# Reading a nanobody interface, mutation by mutation

Target, a DUF6673 domain-containing protein from Lachnospiraceae: MVIHGICLDFALYNADKDTKEKYFRELEKMQHLLKNVPHGNEQEKNKYLCDSIKQMFDSIFGEGAGVEVCGEENDLLLHMDAYEQLVNEQIRQQEQYNGIMERLGSMRKRK

Starting nanobody: DVQLVESGGGLVQPGGSLRLSCAASESISMFLIVAWYRQGPGEQRELVAVIFLPDFEHYADSVKGRFTISRDNAKNMVYLLMSNLRPEDTAVYYCNRGRRPPWGQGTQVTVSS

The site is mostly helical. Target residues L34, V37, L49, L76, L77, M80, Y83 and V87 offer hydrophobic surface, alongside acidic E42, D75, D81, E84 and E95 and polar K35, K45, N46 and N88. The nanobody meets it with all three CDR loops and some framework.

Numbering is sequential along each chain, not by an antibody scheme, and mutations are always in the binder. All structures and outcomes here are model predictions, so experiments might show something different.

## Round 1

Binder E57 in CDR2 hydrogen-bonds through its backbone to target K45, while R99 in CDR3 forms a salt bridge with target D75 and rests on L77. What do E57N and R99I do?

Result: The variant ranks lower than the starting design, which remains the running best. I99 lies against target L77, L78 and D81, but the salt bridge is gone and N57 makes no lasting contact. The added packing probably cannot repay the lost polar links.

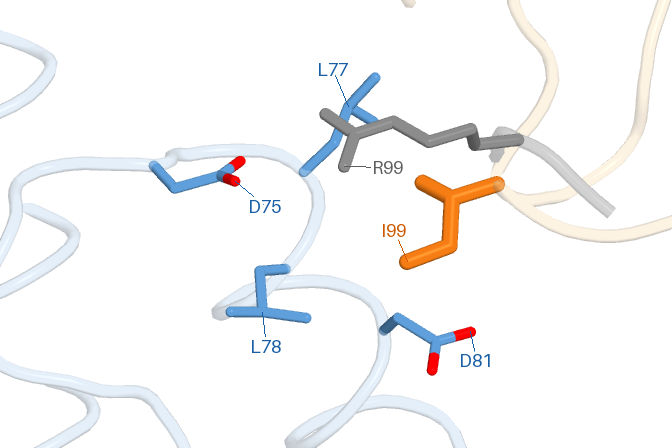
R99I near target D75, L77, L78 and D81, with the old side chain gray, the new one orange and target residues blue. These views use one predicted model apiece and draw its polar contacts as dashes; a bond that most other predictions lack is treated as absent in the text.

## Round 2

Binder L32 in CDR1 nestles against target Y83, E84 and V87, its backbone bonded to E84. R97 in CDR3 only grazes target E84 and N88. How do L32H and R97K fare?

Result: Predicted affinity falls sharply, and no reliable binding arrangement emerges. Polar histidine may suit leucine's hydrophobic patch poorly, though R97K could share the blame.

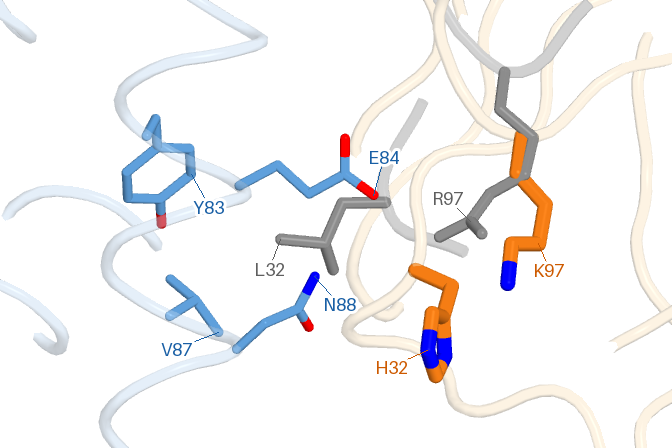
L32H and R97K with target Y83, E84, V87 and N88.

## Round 3

Binder H58 in CDR2 touches target E42 and L76 and hydrogen-bonds to the E42 backbone. What follows from H58T?

Result: A predicted gain makes this the running best. T58 hydrogen-bonds to target E42 and N46 and sits against N46 and L76. Its short, hydroxyl-bearing side chain seems to fit this polar spot better, even though binder P54 and F56 give up some packing.

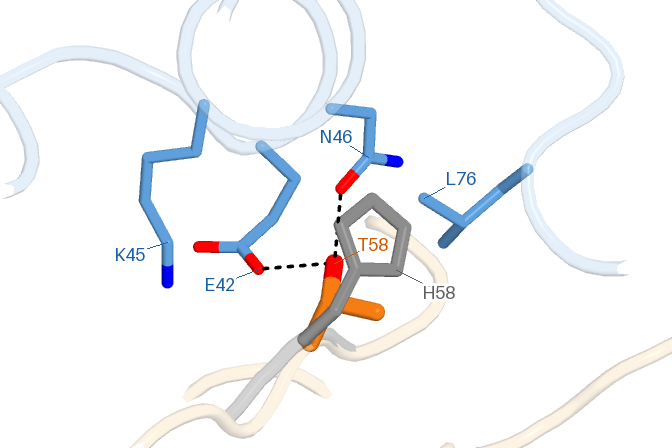
H58T beside target E42, K45, N46 and L76.

## Round 4

Binder F52 in CDR2 sits among target L34, L49, M80 and Y83, and R99 pairs with target D75. What happens with F52W and R99Y?

Result: The variant ranks far lower, and its placement on the target is uncertain. Tryptophan may be too bulky for the pocket, and tyrosine cannot form a salt bridge. Either could be responsible.

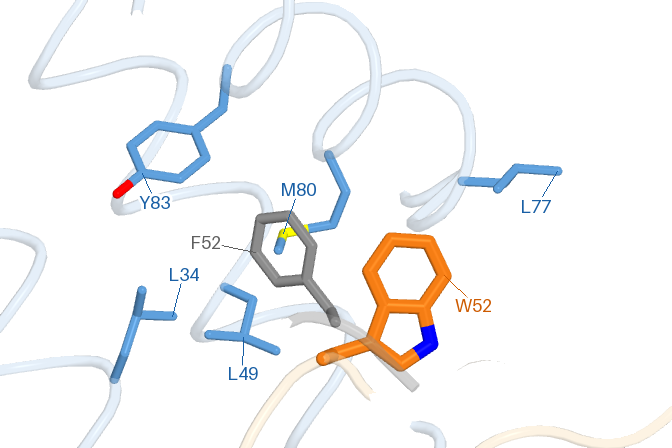
F52W among target L34, L49, L77, M80 and Y83.

## Round 5

Binder E57 bonds to target K45 through its backbone. How does E57L alone compare with the running best?

Result: Predicted affinity falls. L57 keeps the backbone bond, and binder P54 regains target L34 and K35, so the contacts do not explain the drop. Glutamate's charge may help near target K45, which would also fit round 1.

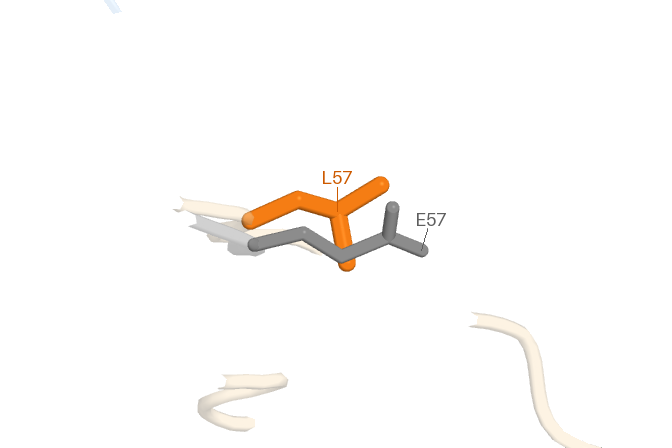
E57L, with no target residue close enough to be drawn.

## Round 6

Binder I33 in CDR1 lies against target M80, D81 and E84, with a backbone bond to E84. F52 occupies the hydrophobic pocket next to target M80. Where do I33T and F52L rank?

Result: They rank far below the running best, with no dependable pose. Both mutations shrink a hydrophobic side chain and threonine adds polarity, plausibly loosening the packing around target M80.

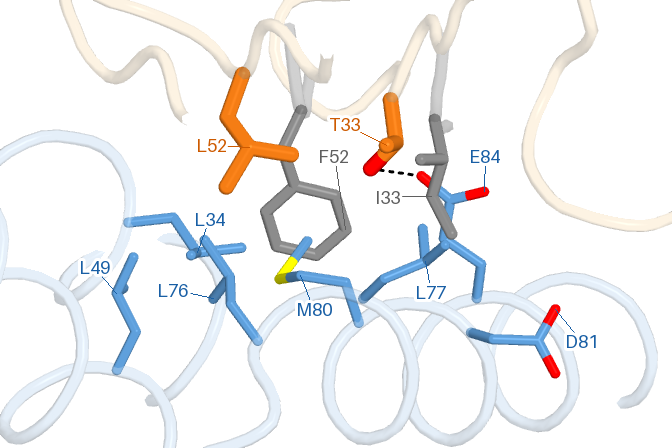
F52L and I33T with target L34, L49, L76, L77, M80, D81 and E84.

## Round 7

In CDR2, binder L53 touches target L34, while F56 spans target L34, V37, K45, L49 and M80. What is the effect of L53H and F56V?

Result: The predicted loss is large. H53 only brushes target L34, and V56 retains L34 alone. Binder T58 also loses its hydrogen bonds, and V50 leaves target M80. Valine probably cannot cover the ring's surface, though L53H may contribute.

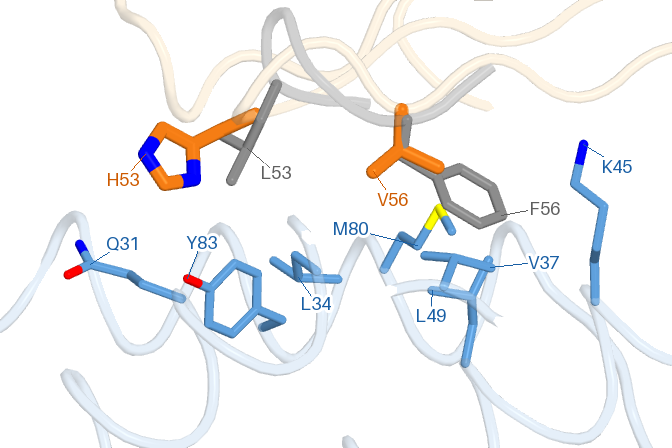
F56V and L53H with target Q31, L34, V37, K45, L49, M80 and Y83.

## Round 8

Binder D55 in CDR2 skims target L34 and K35. T58 bonds to target E42 and N46 and touches L76. What do D55G and T58S change?

Result: Predicted affinity is about level, and the running best stands. G55 stays peripheral. S58 keeps the hydrogen bonds without threonine's packing, while binder F56 picks up target L76. The hydroxyl appears to matter more than the methyl group.

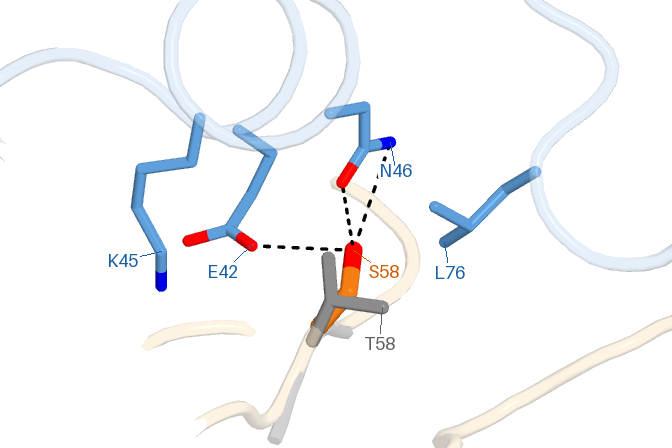
T58S beside target E42, K45, N46 and L76.

## Round 9

Binder I33 and F52 both contact target M80, with I33 also reaching E84 and F52 reaching L34, L49 and Y83. How does I33T fare when paired with F52S?

Result: Predicted affinity drops steeply, and the complex cannot be placed reliably. Serine would leave the hydrophobic pocket largely empty. Because I33T is also present in round 6, neither round separates its effect from that of losing the ring.

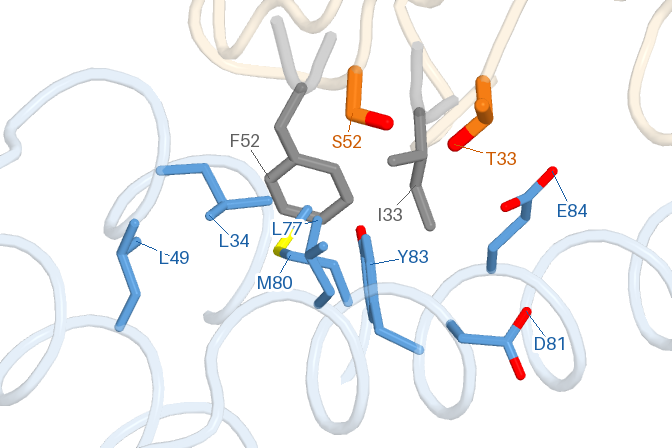
F52S and I33T with target L34, L49, L77, M80, D81, Y83 and E84.

## Round 10

In CDR1, binder M30 makes only a glancing contact with target N88, and binder V34 has no lasting partner on the target. What comes of M30R and V34L?

Result: The pair ranks higher and is carried forward. R30 forms a salt bridge with target E95, and binder P54 again meets target L34 and K35. The new charge pair is a plausible cause, but V34L, though it adds no steady contact, could help by shaping the loop.

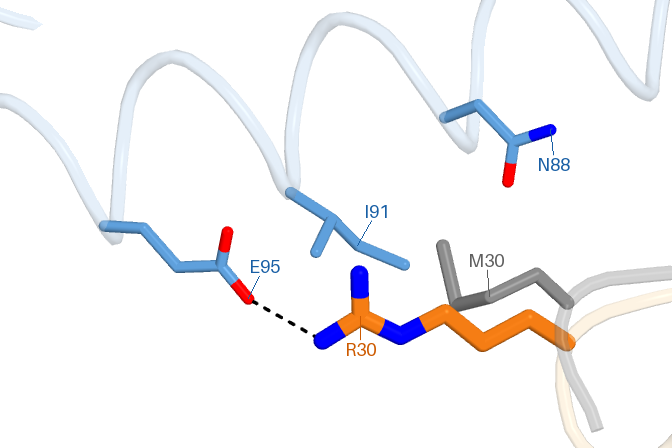
M30R near target N88, I91 and E95.

## Round 11

Binder T58 hydrogen-bonds to target E42 and N46, and its CDR2 neighbor Y59 bonds to E42 through its backbone. How do T58Y and Y59E compare?

Result: They bring a large predicted loss and leave the pose unresolved. Tyrosine may crowd the space that threonine fits, and the new glutamate may be repelled by target E42.

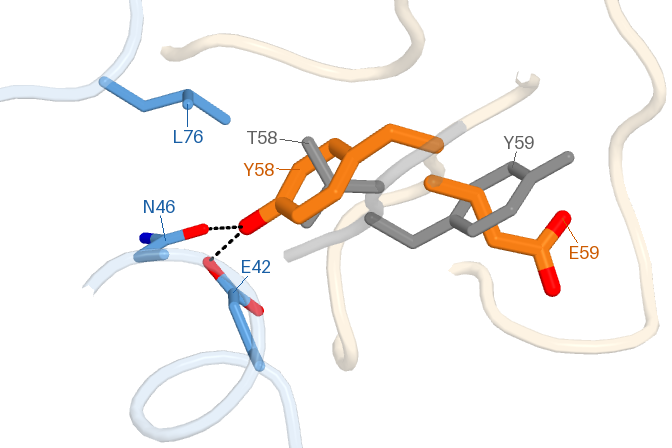
T58Y and Y59E with target E42, N46 and L76.

## Round 12

Binder R30 pairs with target E95, and L32 covers target Y83, E84 and V87. What happens with R30T and L32D?

Result: This variant ranks much lower. T30 has no stable contact, D32 puts a negative charge near target E84, and binder I33 loses its backbone bond to E84. Binder L53 gains some packing, but lost attraction and added repulsion likely outweigh it.

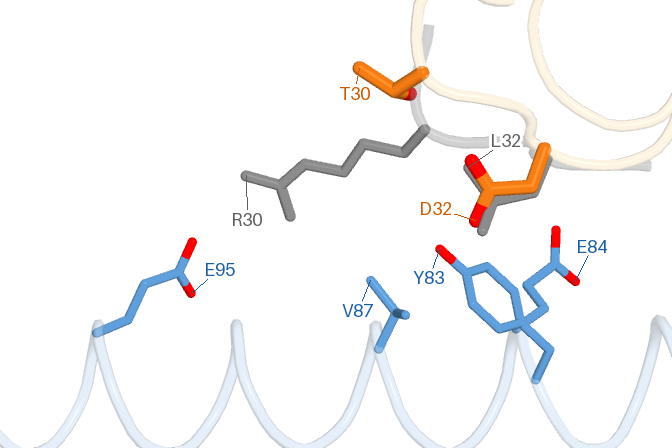
L32D and R30T with target Y83, E84, V87 and E95.

## Round 13

Binder P54 in CDR2 leans on target L34 and K35, while T58 bonds to target E42 and N46. What do P54L and T58E do?

Result: Predicted affinity falls a long way, with no trustworthy pose to inspect. Glutamate would face the like charge of target E42, and removing proline may relax the loop's turn. Their shares cannot be separated.

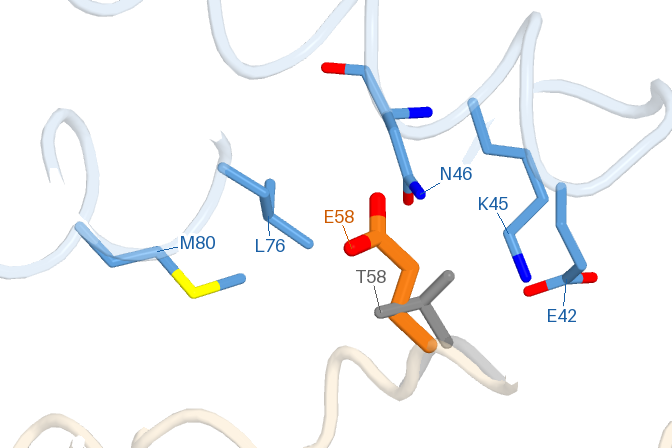
T58E with target E42, K45, N46, L76 and M80, shown by laying the variant onto the earlier design's pose.

## Round 14

Binder F52 is surrounded by target L34, L49, M80 and Y83. F52Y adds just a hydroxyl to its ring. Where does it rank?

Result: It ranks lower. Y52 now contacts target L76, L77 and M80 and hydrogen-bonds to the L77 backbone. Meanwhile, binder L32 loses target V87 and I33 loses target E84. The pocket seems to accept the hydroxyl poorly, shifting the ring and disturbing CDR1.

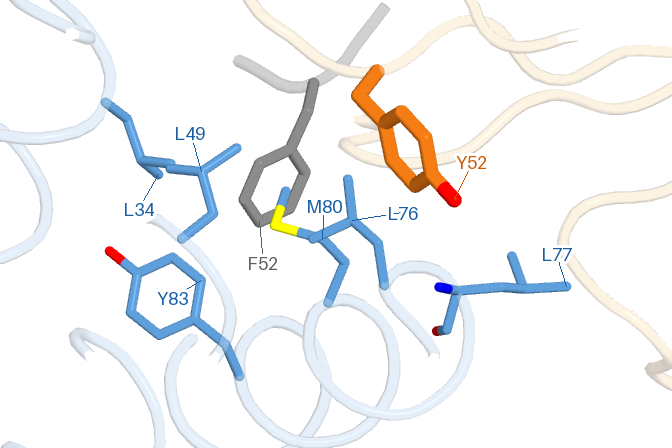
F52Y among target L34, L49, L76, L77, M80 and Y83.

## Round 15

In the running best, binder R97 forms a salt bridge with target E84. What is the effect of R97T?

Result: This is a predicted loss. T97 hardly reaches target E84, and no other contact change appears. Arginine's length and positive charge therefore seem useful opposite this acidic helix.

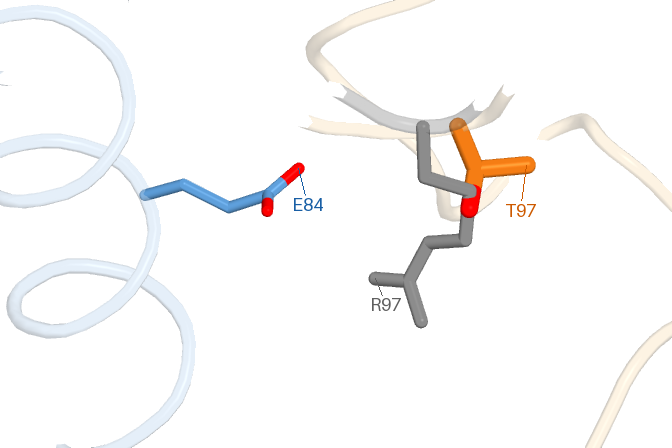
R97T beside target E84.

## Round 16

Binder V50 in CDR2 rests on target L77 and M80, next to F52 in its pocket of target L34, L49, M80 and Y83. How do V50F and F52M fare?

Result: The variant falls far down the ranking, without a credible pose. A ring at position 50 may crowd the target helix, while flexible methionine may fill the pocket less well than phenylalanine.

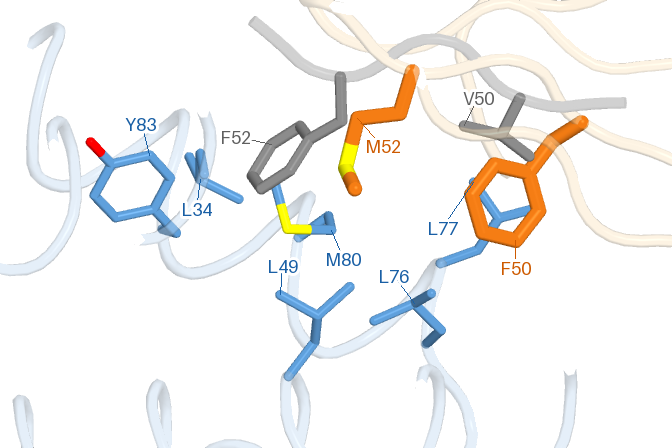
F52M and V50F with target L34, L49, L76, L77, M80 and Y83.

## Round 17

In CDR1, binder S29 has no persistent target contact, while I33 touches target M80, D81 and E84 and bonds to E84 through its backbone. What follows from S29V and I33V?

Result: Predicted affinity rises, and both mutations are kept. V29 likewise makes no steady contact. V33 retains target M80 and the backbone bond but sheds its packing against D81 and E84, while binder R30 gains a backbone bond to target N88. CDR1 may settle more comfortably, though neither mutation can be credited alone.

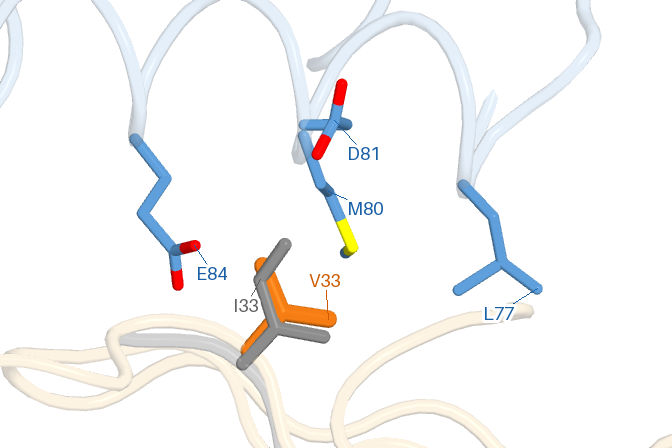
I33V with target L77, M80, D81 and E84.

## What this target wants

The overall best design carries S29V, M30R, I33V, V34L and H58T. It ranks far higher than the start, and its interface is predicted with confidence.

Final nanobody: DVQLVESGGGLVQPGGSLRLSCAASESIVRFLVLAWYRQGPGEQRELVAVIFLPDFETYADSVKGRFTISRDNAKNMVYLLMSNLRPEDTAVYYCNRGRRPPWGQGTQVTVSS

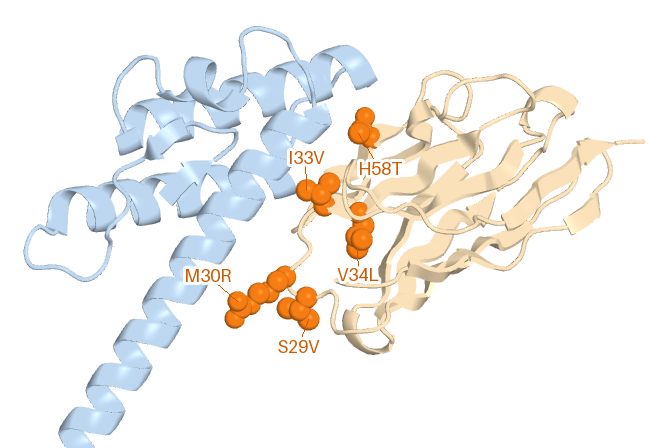
The whole final complex, with the target pale blue, the binder pale orange and side chains that differ from the start as orange spheres.

The predictions favor a hydrophobic center. Binder F52 fills the pocket of target L34, L49, M80 and Y83, and every variant replacing it ranks lower, although only F52Y is tested alone. Binder F56 covers the adjoining surface, with V50, L32 and V33 supplying aliphatic packing along the target helix from L77 to V87.

Around that center, the predictions favor positive charge facing the target's acids: binder R30 opposite E95, R97 and R100 opposite E84, and R99 opposite D75. Near target E42 and N46, they favor a small hydroxyl-bearing residue at binder position 58, with glutamate retained at 57.

The changes to avoid, judging mostly from paired mutations, are replacing either phenylalanine, putting a polar residue at binder position 32, adding bulk at 50 or 58, removing the arginines' charges, and placing acidic side chains near target E42 or E84.